The starting design is an 89-residue minibinder of three helices, set against a largely helical site on its target, a BAR domain-containing protein from Pentapetalae.

Target sequence, possibly one domain of the protein: MSKFVSAFREIATYKELLRSQVEHVLIDRLTEFLSVDLQAVKESRYRFDKADSAYDQAREKFASLKKSTHADVVTGLEEDLHNSKSAFERSRFNLEFRQMLS

Starting binder sequence: SSHAMIVAKKKEREGTSDDAESAQIVSDLIEIVQAMYDATKARYDSLRASGGDKQEIADLKASLALRKDLLGVLKAGRATYQLLDALSQ

Predicted complex (target, then binder):
Amino acid sequence: MSKFVSAFREIATYKELLRSQVEHVLIDRLTEFLSVDLQAVKESRYRFDKADSAYDQAREKFASLKKSTHADVVTGLEEDLHNSKSAFERSRFNLEFRQMLS
Amino acid sequence: SSHAMIVAKKKEREGTSDDAESAQIVSDLIEIVQAMYDATKARYDSLRASGGDKQEIADLKASLALRKDLLGVLKAGRATYQLLDALSQ
């Protein structure tokens, strides 16, 4: 009888240890996952803010053009406006995607 | 989604007294993380097919790997709680 009670207590102790280990692993991995996701949102916000500022600058330069401005300069500013708009649109979509996942 | 993960961590701590309940909490987490994985996979596949930005593709690939690893850990944890529950029968 006492051998069976001792074996049962050892099994119960092992089960408690296993339960504690599973909880630790799950909590640690979920905490790491949340931290990584939060950092990804912050990075996407930073990239968006930079692209937004660059697009605003390109729009201001284009809006300040004079009819006398040389065609090469106008073409260059049109290209900058197009590229900065595209970068802004991509960065906005990426930020929205990351926010949706969070 | 961040709030759902915080609530899930609280449920995980509070659910330690019942192995079947703990397994169910982990099942709910698996559903959430699986949905995140599927959305990330769809965007990853779309960007690859369209020749999208290489940095975005690399970032999505890293996210997929992380979510896949987490799903594996969650599934192992659920299986462990299911075993503990069966041993208590």

The binder's third helix supplies much of the contact, running along target residues that include Leu18, Val22, Leu30, Phe33 and Phe97. Salt bridges join binder Asp19, Asp59 and Arg67 to target Arg19, Arg47 and Asp37, respectively. All structures and effects on binding described here are computed predictions, not laboratory measurements. Each variant is made from, and compared with, the best design so far, called the template.

Problem: Hypothetically, would aspartate in place of binder Ser17 make binding worse or better?

Solution: Better, by prediction, and this variant becomes the template. Neither side chain keeps a steady hold on the target from this loop. The gains appear near the start of the binder: Ser2 hydrogen-bonds to the backbone of target Leu101, while His3 rests against target Leu34 and hydrogen-bonds to target Asp37. The benefit may be indirect, since local contacts do not explain it.

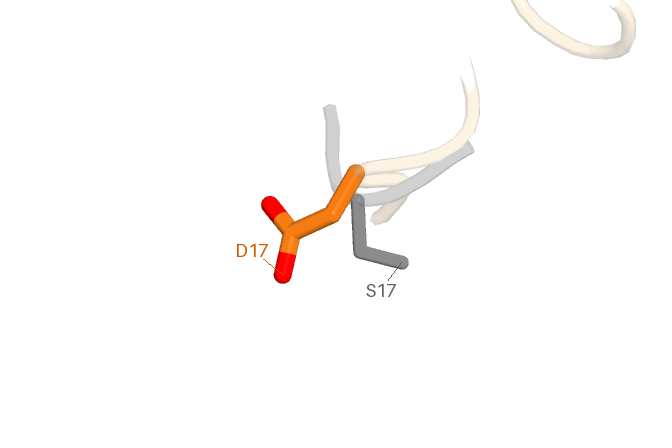
Aspartate (orange) in place of binder Ser17 (gray), with no target residue (blue in close-ups) near enough to draw. Throughout, dashed lines are the polar contacts of just the one model drawn; the description keeps to bonds found in a majority of the models.

Problem: Is it true that glutamine in place of binder Val7 would leave binding unaffected?

Solution: Yes, predicted binding is essentially unaffected, and the template stands. On the first helix, valine only grazes target Leu34, whereas the longer glutamine lies against it. Closer contact between a polar side chain and a hydrophobic one apparently adds little.

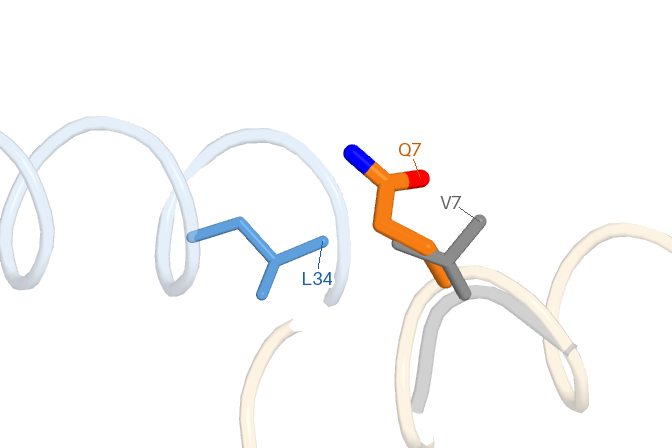
Glutamine in place of binder Val7, beside target Leu34.

Problem: Is the variant with leucine in place of binder Arg67 going to bind worse?

Solution: No, it is expected to bind about equally, so arginine stays. This third-helix arginine leans on target Phe33 and forms a salt bridge with target Asp37, but sits near the like charge of target Arg98. Leucine keeps only the Phe33 contact. Losing an attraction and a repulsion together may roughly cancel out.

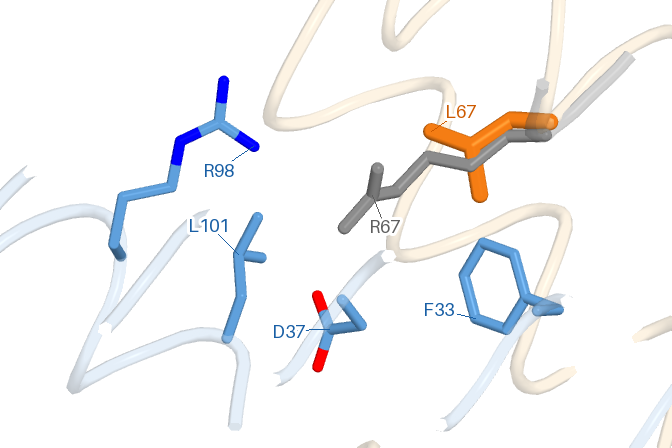
Leucine in place of binder Arg67, with target Phe33, Asp37, Arg98 and Leu101.

Problem: Would isoleucine in place of binder Thr80 make the design worse at binding or better?

Solution: Neither, in the prediction, and the template is unchanged. Both side chains meet target Leu18 and Val22 from the third helix. Isoleucine is more hydrophobic but finds no new partner, and elsewhere binder Arg43 loses its hydrogen bond to target Asn94.

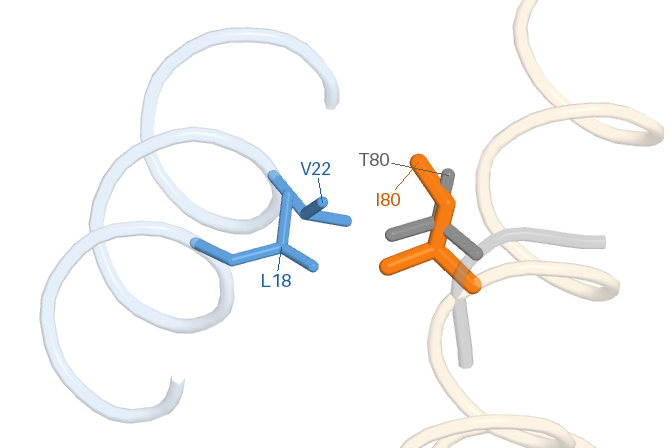
Isoleucine in place of binder Thr80, with target Leu18 and Val22.

Problem: Is it true that isoleucine in place of binder Arg67 would make no difference to binding?

Solution: Yes, essentially none is predicted, and the edit is set aside. Like leucine, isoleucine holds on to target Phe33 while giving up both the salt bridge to target Asp37 and the like-charge encounter with target Arg98. Nonpolar contact seems sufficient here.

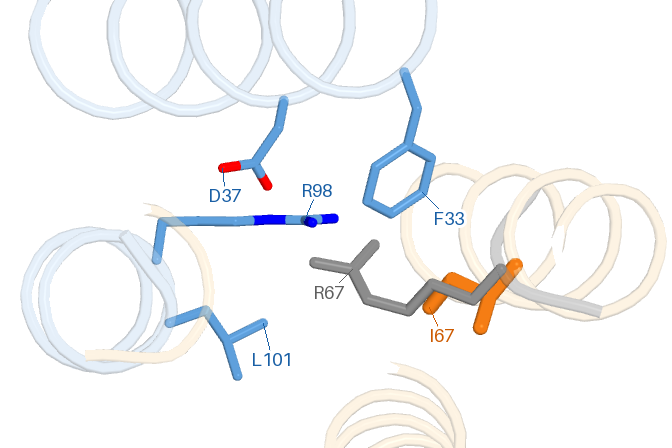
Isoleucine in place of binder Arg67, with target Phe33, Asp37, Arg98 and Leu101.

Problem: Is the variant with tryptophan in place of binder Met36 going to bind worse?

Solution: Yes, it is predicted to bind worse, so methionine stays. In the template, this second-helix methionine lies against target Phe33; tryptophan meets target Leu101 instead. On the neighboring binder helix, Leu60 parts from target Phe97 and Leu66 from target Phe33, suggesting that the bulky ring disturbs the surrounding fit.

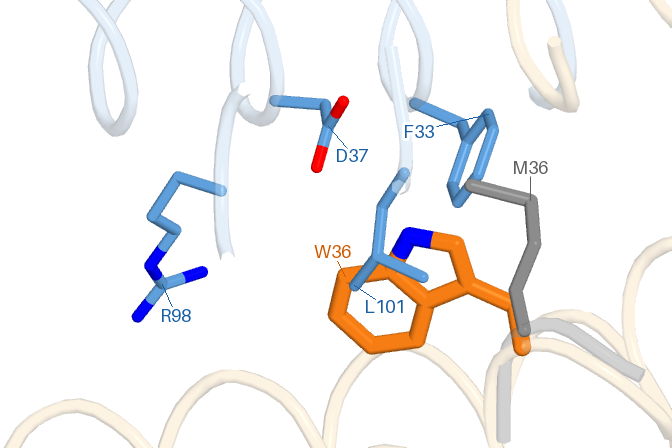
Tryptophan in place of binder Met36, with target Phe33, Asp37, Arg98 and Leu101.

Problem: Hypothetically, would glutamine in place of binder Asp19 weaken binding or strengthen it?

Solution: Neither, as modelled, and the template stands. Aspartate on the second helix forms a salt bridge with target Arg19, which neutral glutamine merely brushes. Binder Arg13 also comes near that same positive charge. Even so, little changes, which suggests the bridge is dispensable.

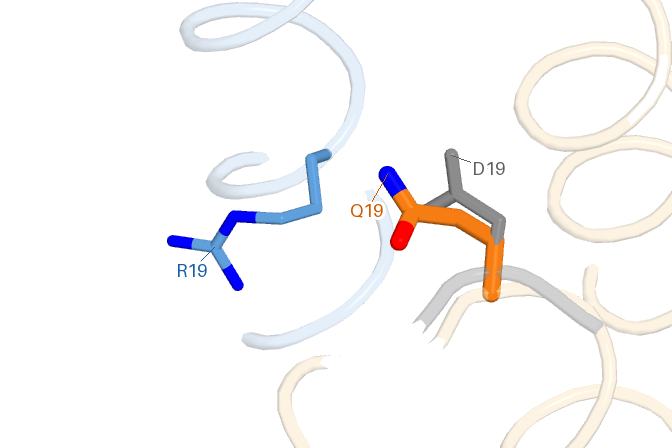
Glutamine in place of binder Asp19, beside target Arg19.

Problem: Is it true that glutamate in place of binder Met36 would leave binding unaffected?

Solution: Yes, computed binding is about the same, and the edit is not kept. Glutamate trades target Phe33 for Leu101, as tryptophan does, so that trade alone is unlikely to explain tryptophan's setback. Elsewhere, binder Ser2 gains a backbone hydrogen bond with target Leu101, while binder Ile6 and Ser63 lose their respective links to target Phe33 and Arg98.

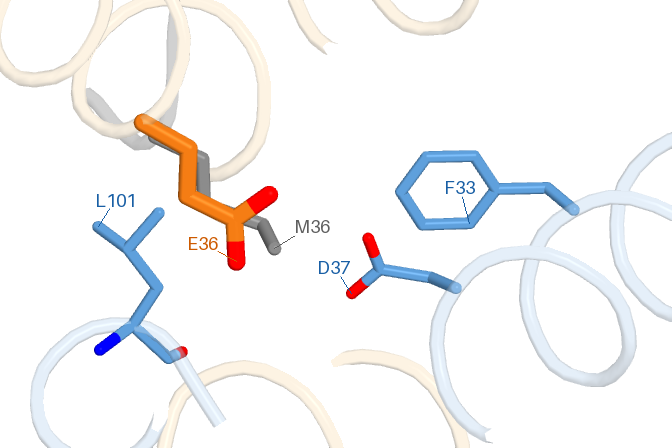
Glutamate in place of binder Met36, with target Phe33, Asp37 and Leu101.

Problem: Is the variant with glutamate in place of binder Asp69 going to bind worse?

Solution: Yes, the prediction is worse, and aspartate remains. Either acid forms a salt bridge from the third helix to target Arg29, so the local contact does not explain the drop. Farther away, binder Ser1 loses its hydrogen bond to the backbone of target Ser102, and binder His3 lets go of target Asp37. The longer side chain may shift how the binder sits.

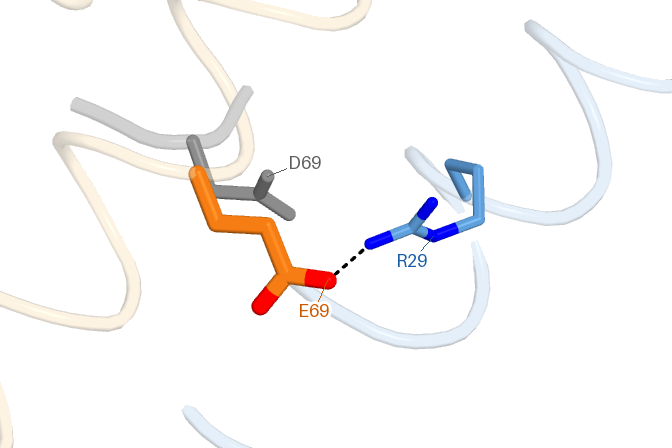
Glutamate in place of binder Asp69, beside target Arg29.

Problem: Would alanine in place of binder Glu56 make binding worse or better?

Solution: Neither better nor worse, by prediction, so the template stands. This third-helix glutamate lies against target Arg90 and Asn94, with a salt bridge to the former and a hydrogen bond to the latter. Alanine scarcely reaches Asn94. Such polar pairings may bring little net benefit because water competes for the same groups.

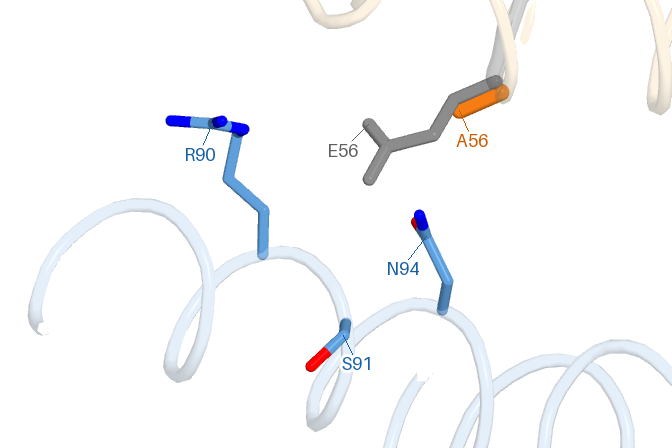
Alanine in place of binder Glu56, with target Arg90, Ser91 and Asn94.

Problem: Is it true that phenylalanine in place of binder Ile6 would leave binding unaffected?

Solution: No, predicted binding drops, and isoleucine stays. From the first helix, isoleucine nestles against target Phe33 and Leu34. Phenylalanine instead meets target Leu26 and Leu30 in a shifted pose. Binder Asp17 gains contact with target Arg19, but binder Ser1, Ser2 and His3 lose hydrogen bonds to the target. The ring is probably too large for the original spot.

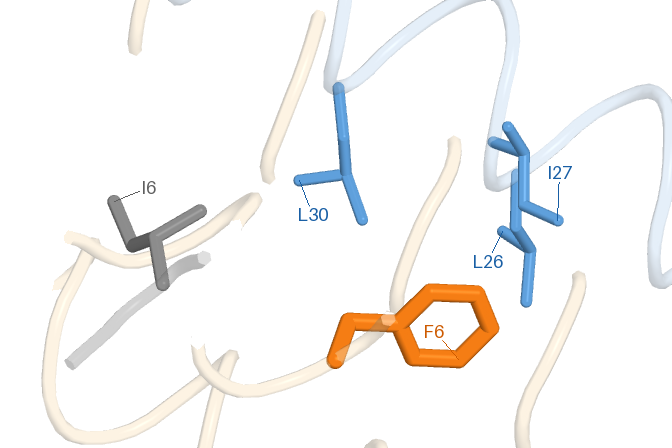
Phenylalanine in place of binder Ile6, with the old binder laid onto the new pose and target Leu26, Ile27 and Leu30 drawn.

Problem: Is the variant with tyrosine in place of binder Ile6 going to bind worse?

Solution: Yes, it is expected to, and the template is unchanged. Tyrosine gives up target Phe33 and Leu34 without finding a steady partner. Binder Ser2 and His3 again lose their hydrogen bonds to target Leu101 and Asp37. Together, the aromatic edits suggest that this position suits a more compact hydrophobic side chain.

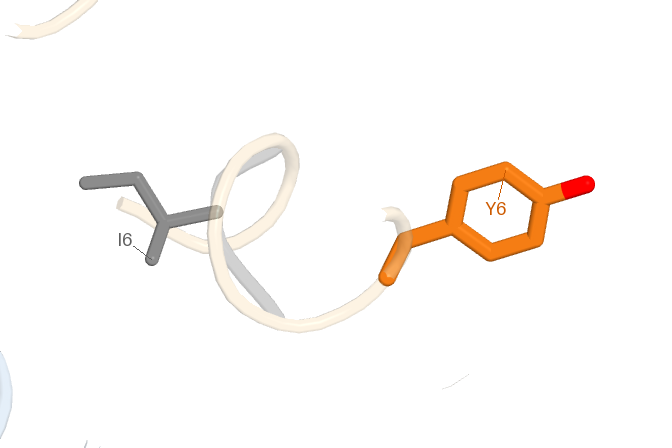
Tyrosine in place of binder Ile6, with the old binder laid onto the new pose and no target residue near enough to draw.

Problem: Hypothetically, would threonine in place of binder Met36 make binding worse or better?

Solution: Neither, as computed, so methionine remains. Threonine also exchanges target Phe33 for Leu101. Binder Ile6, Glu14 and Ser63 lose their respective links to target Phe33, Ile27 and Arg98 without evident cost. Position 36 seems to tolerate a change in polarity more readily than a large increase in bulk.

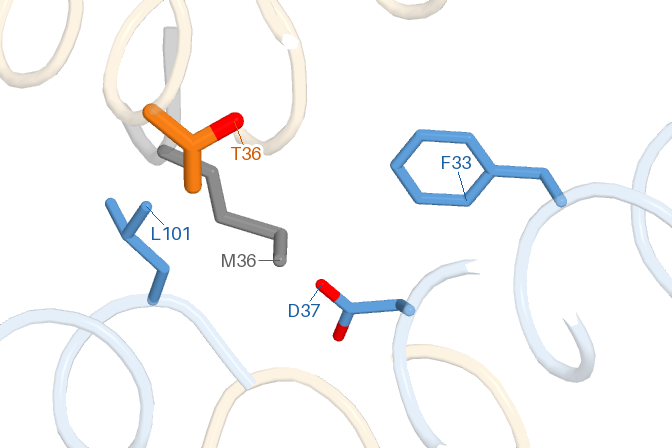
Threonine in place of binder Met36, with target Phe33, Asp37 and Leu101.

Problem: Is it true that isoleucine in place of binder Thr40 would leave binding unaffected?

Solution: No, predicted binding rises, and this variant, which also carries Asp17, becomes the template. Threonine on the second helix only skims target Phe97 and Leu101, whereas isoleucine settles against both. Exchanging a hydroxyl for a larger hydrocarbon group plausibly fills the gap over this hydrophobic patch and shields it from water.

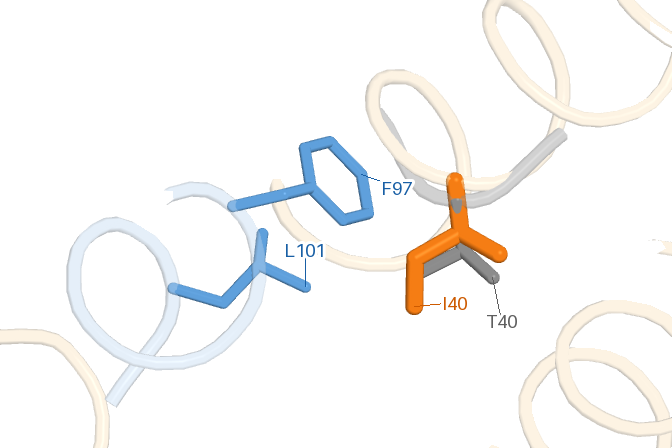
Isoleucine in place of binder Thr40, with target Phe97 and Leu101.

Problem: Is the variant with glycine in place of binder Asp53 going to bind worse?

Solution: No, about equally in the prediction, and aspartate stays. This loop residue has only a glancing contact with target Arg90, and glycine has no lasting contact at all. Despite the opposite charges of aspartate and arginine, there seems to be little to lose.

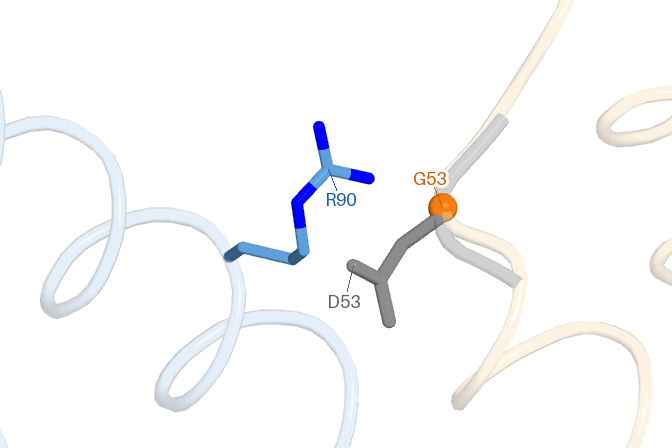
Glycine in place of binder Asp53, with target Arg90.

Problem: Would tyrosine in place of binder Ser63 make binding worse or better?

Solution: Worse, as modelled, so serine stays. Serine hydrogen-bonds from the third helix to target Arg98. Tyrosine also makes that bond and presses against target Ala40, Arg98 and Leu101, while binder Val7 loses touch with target Leu34. Crowding is a possible cause, though the contacts alone do not explain the drop.

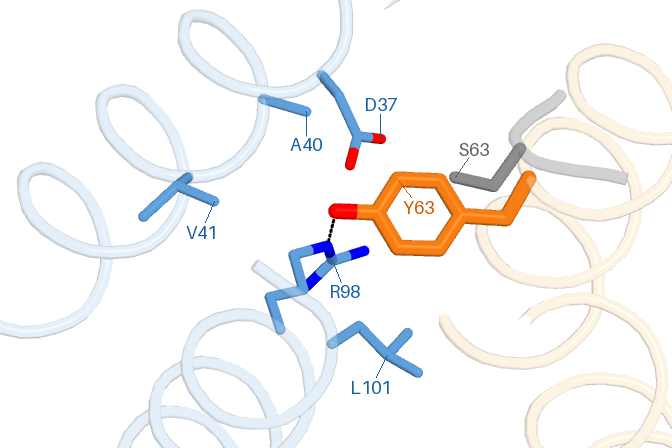
Tyrosine in place of binder Ser63, with target Asp37, Ala40, Val41, Arg98 and Leu101.

The best design overall carries aspartate in place of Ser17 and isoleucine in place of Thr40. It is predicted to be a far better binder than the starting design, and its interface is modelled with confidence.

Final binder sequence: SSHAMIVAKKKEREGTDDDAESAQIVSDLIEIVQAMYDAIKARYDSLRASGGDKQEIADLKASLALRKDLLGVLKAGRATYQLLDALSQ

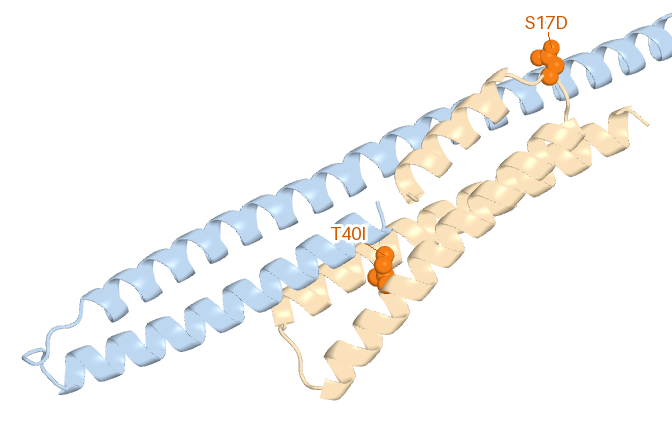
The whole final complex, with the target pale blue, the binder pale orange, and binder Asp17 and Ile40 as orange spheres.

Against this target, the predictions favor well-fitted hydrophobic contact along its helices. Binder Ile6, Leu66 and Leu70 gather around target Phe33, while binder Thr80, Tyr81 and Leu84 cover the stretch around target Leu18 and Val22. At binder position 40, facing target Phe97 and Leu101, nonpolar isoleucine is preferred to threonine, although the same exchange at position 80 adds nothing evident.

The predictions also favor aspartate at binder position 17 and, by inference, a pose in which binder Ser1, Ser2 and His3 hydrogen-bond to target Ser102, Leu101 and Asp37. The salt bridges from binder positions 19, 56 and 67 each appear dispensable. What the predictions disfavor is extra size at particular binder positions: aromatic rings for the compact Ile6, tryptophan at the otherwise tolerant position 36, tyrosine for the small, hydrogen-bonding Ser63, and glutamate for the shorter Asp69.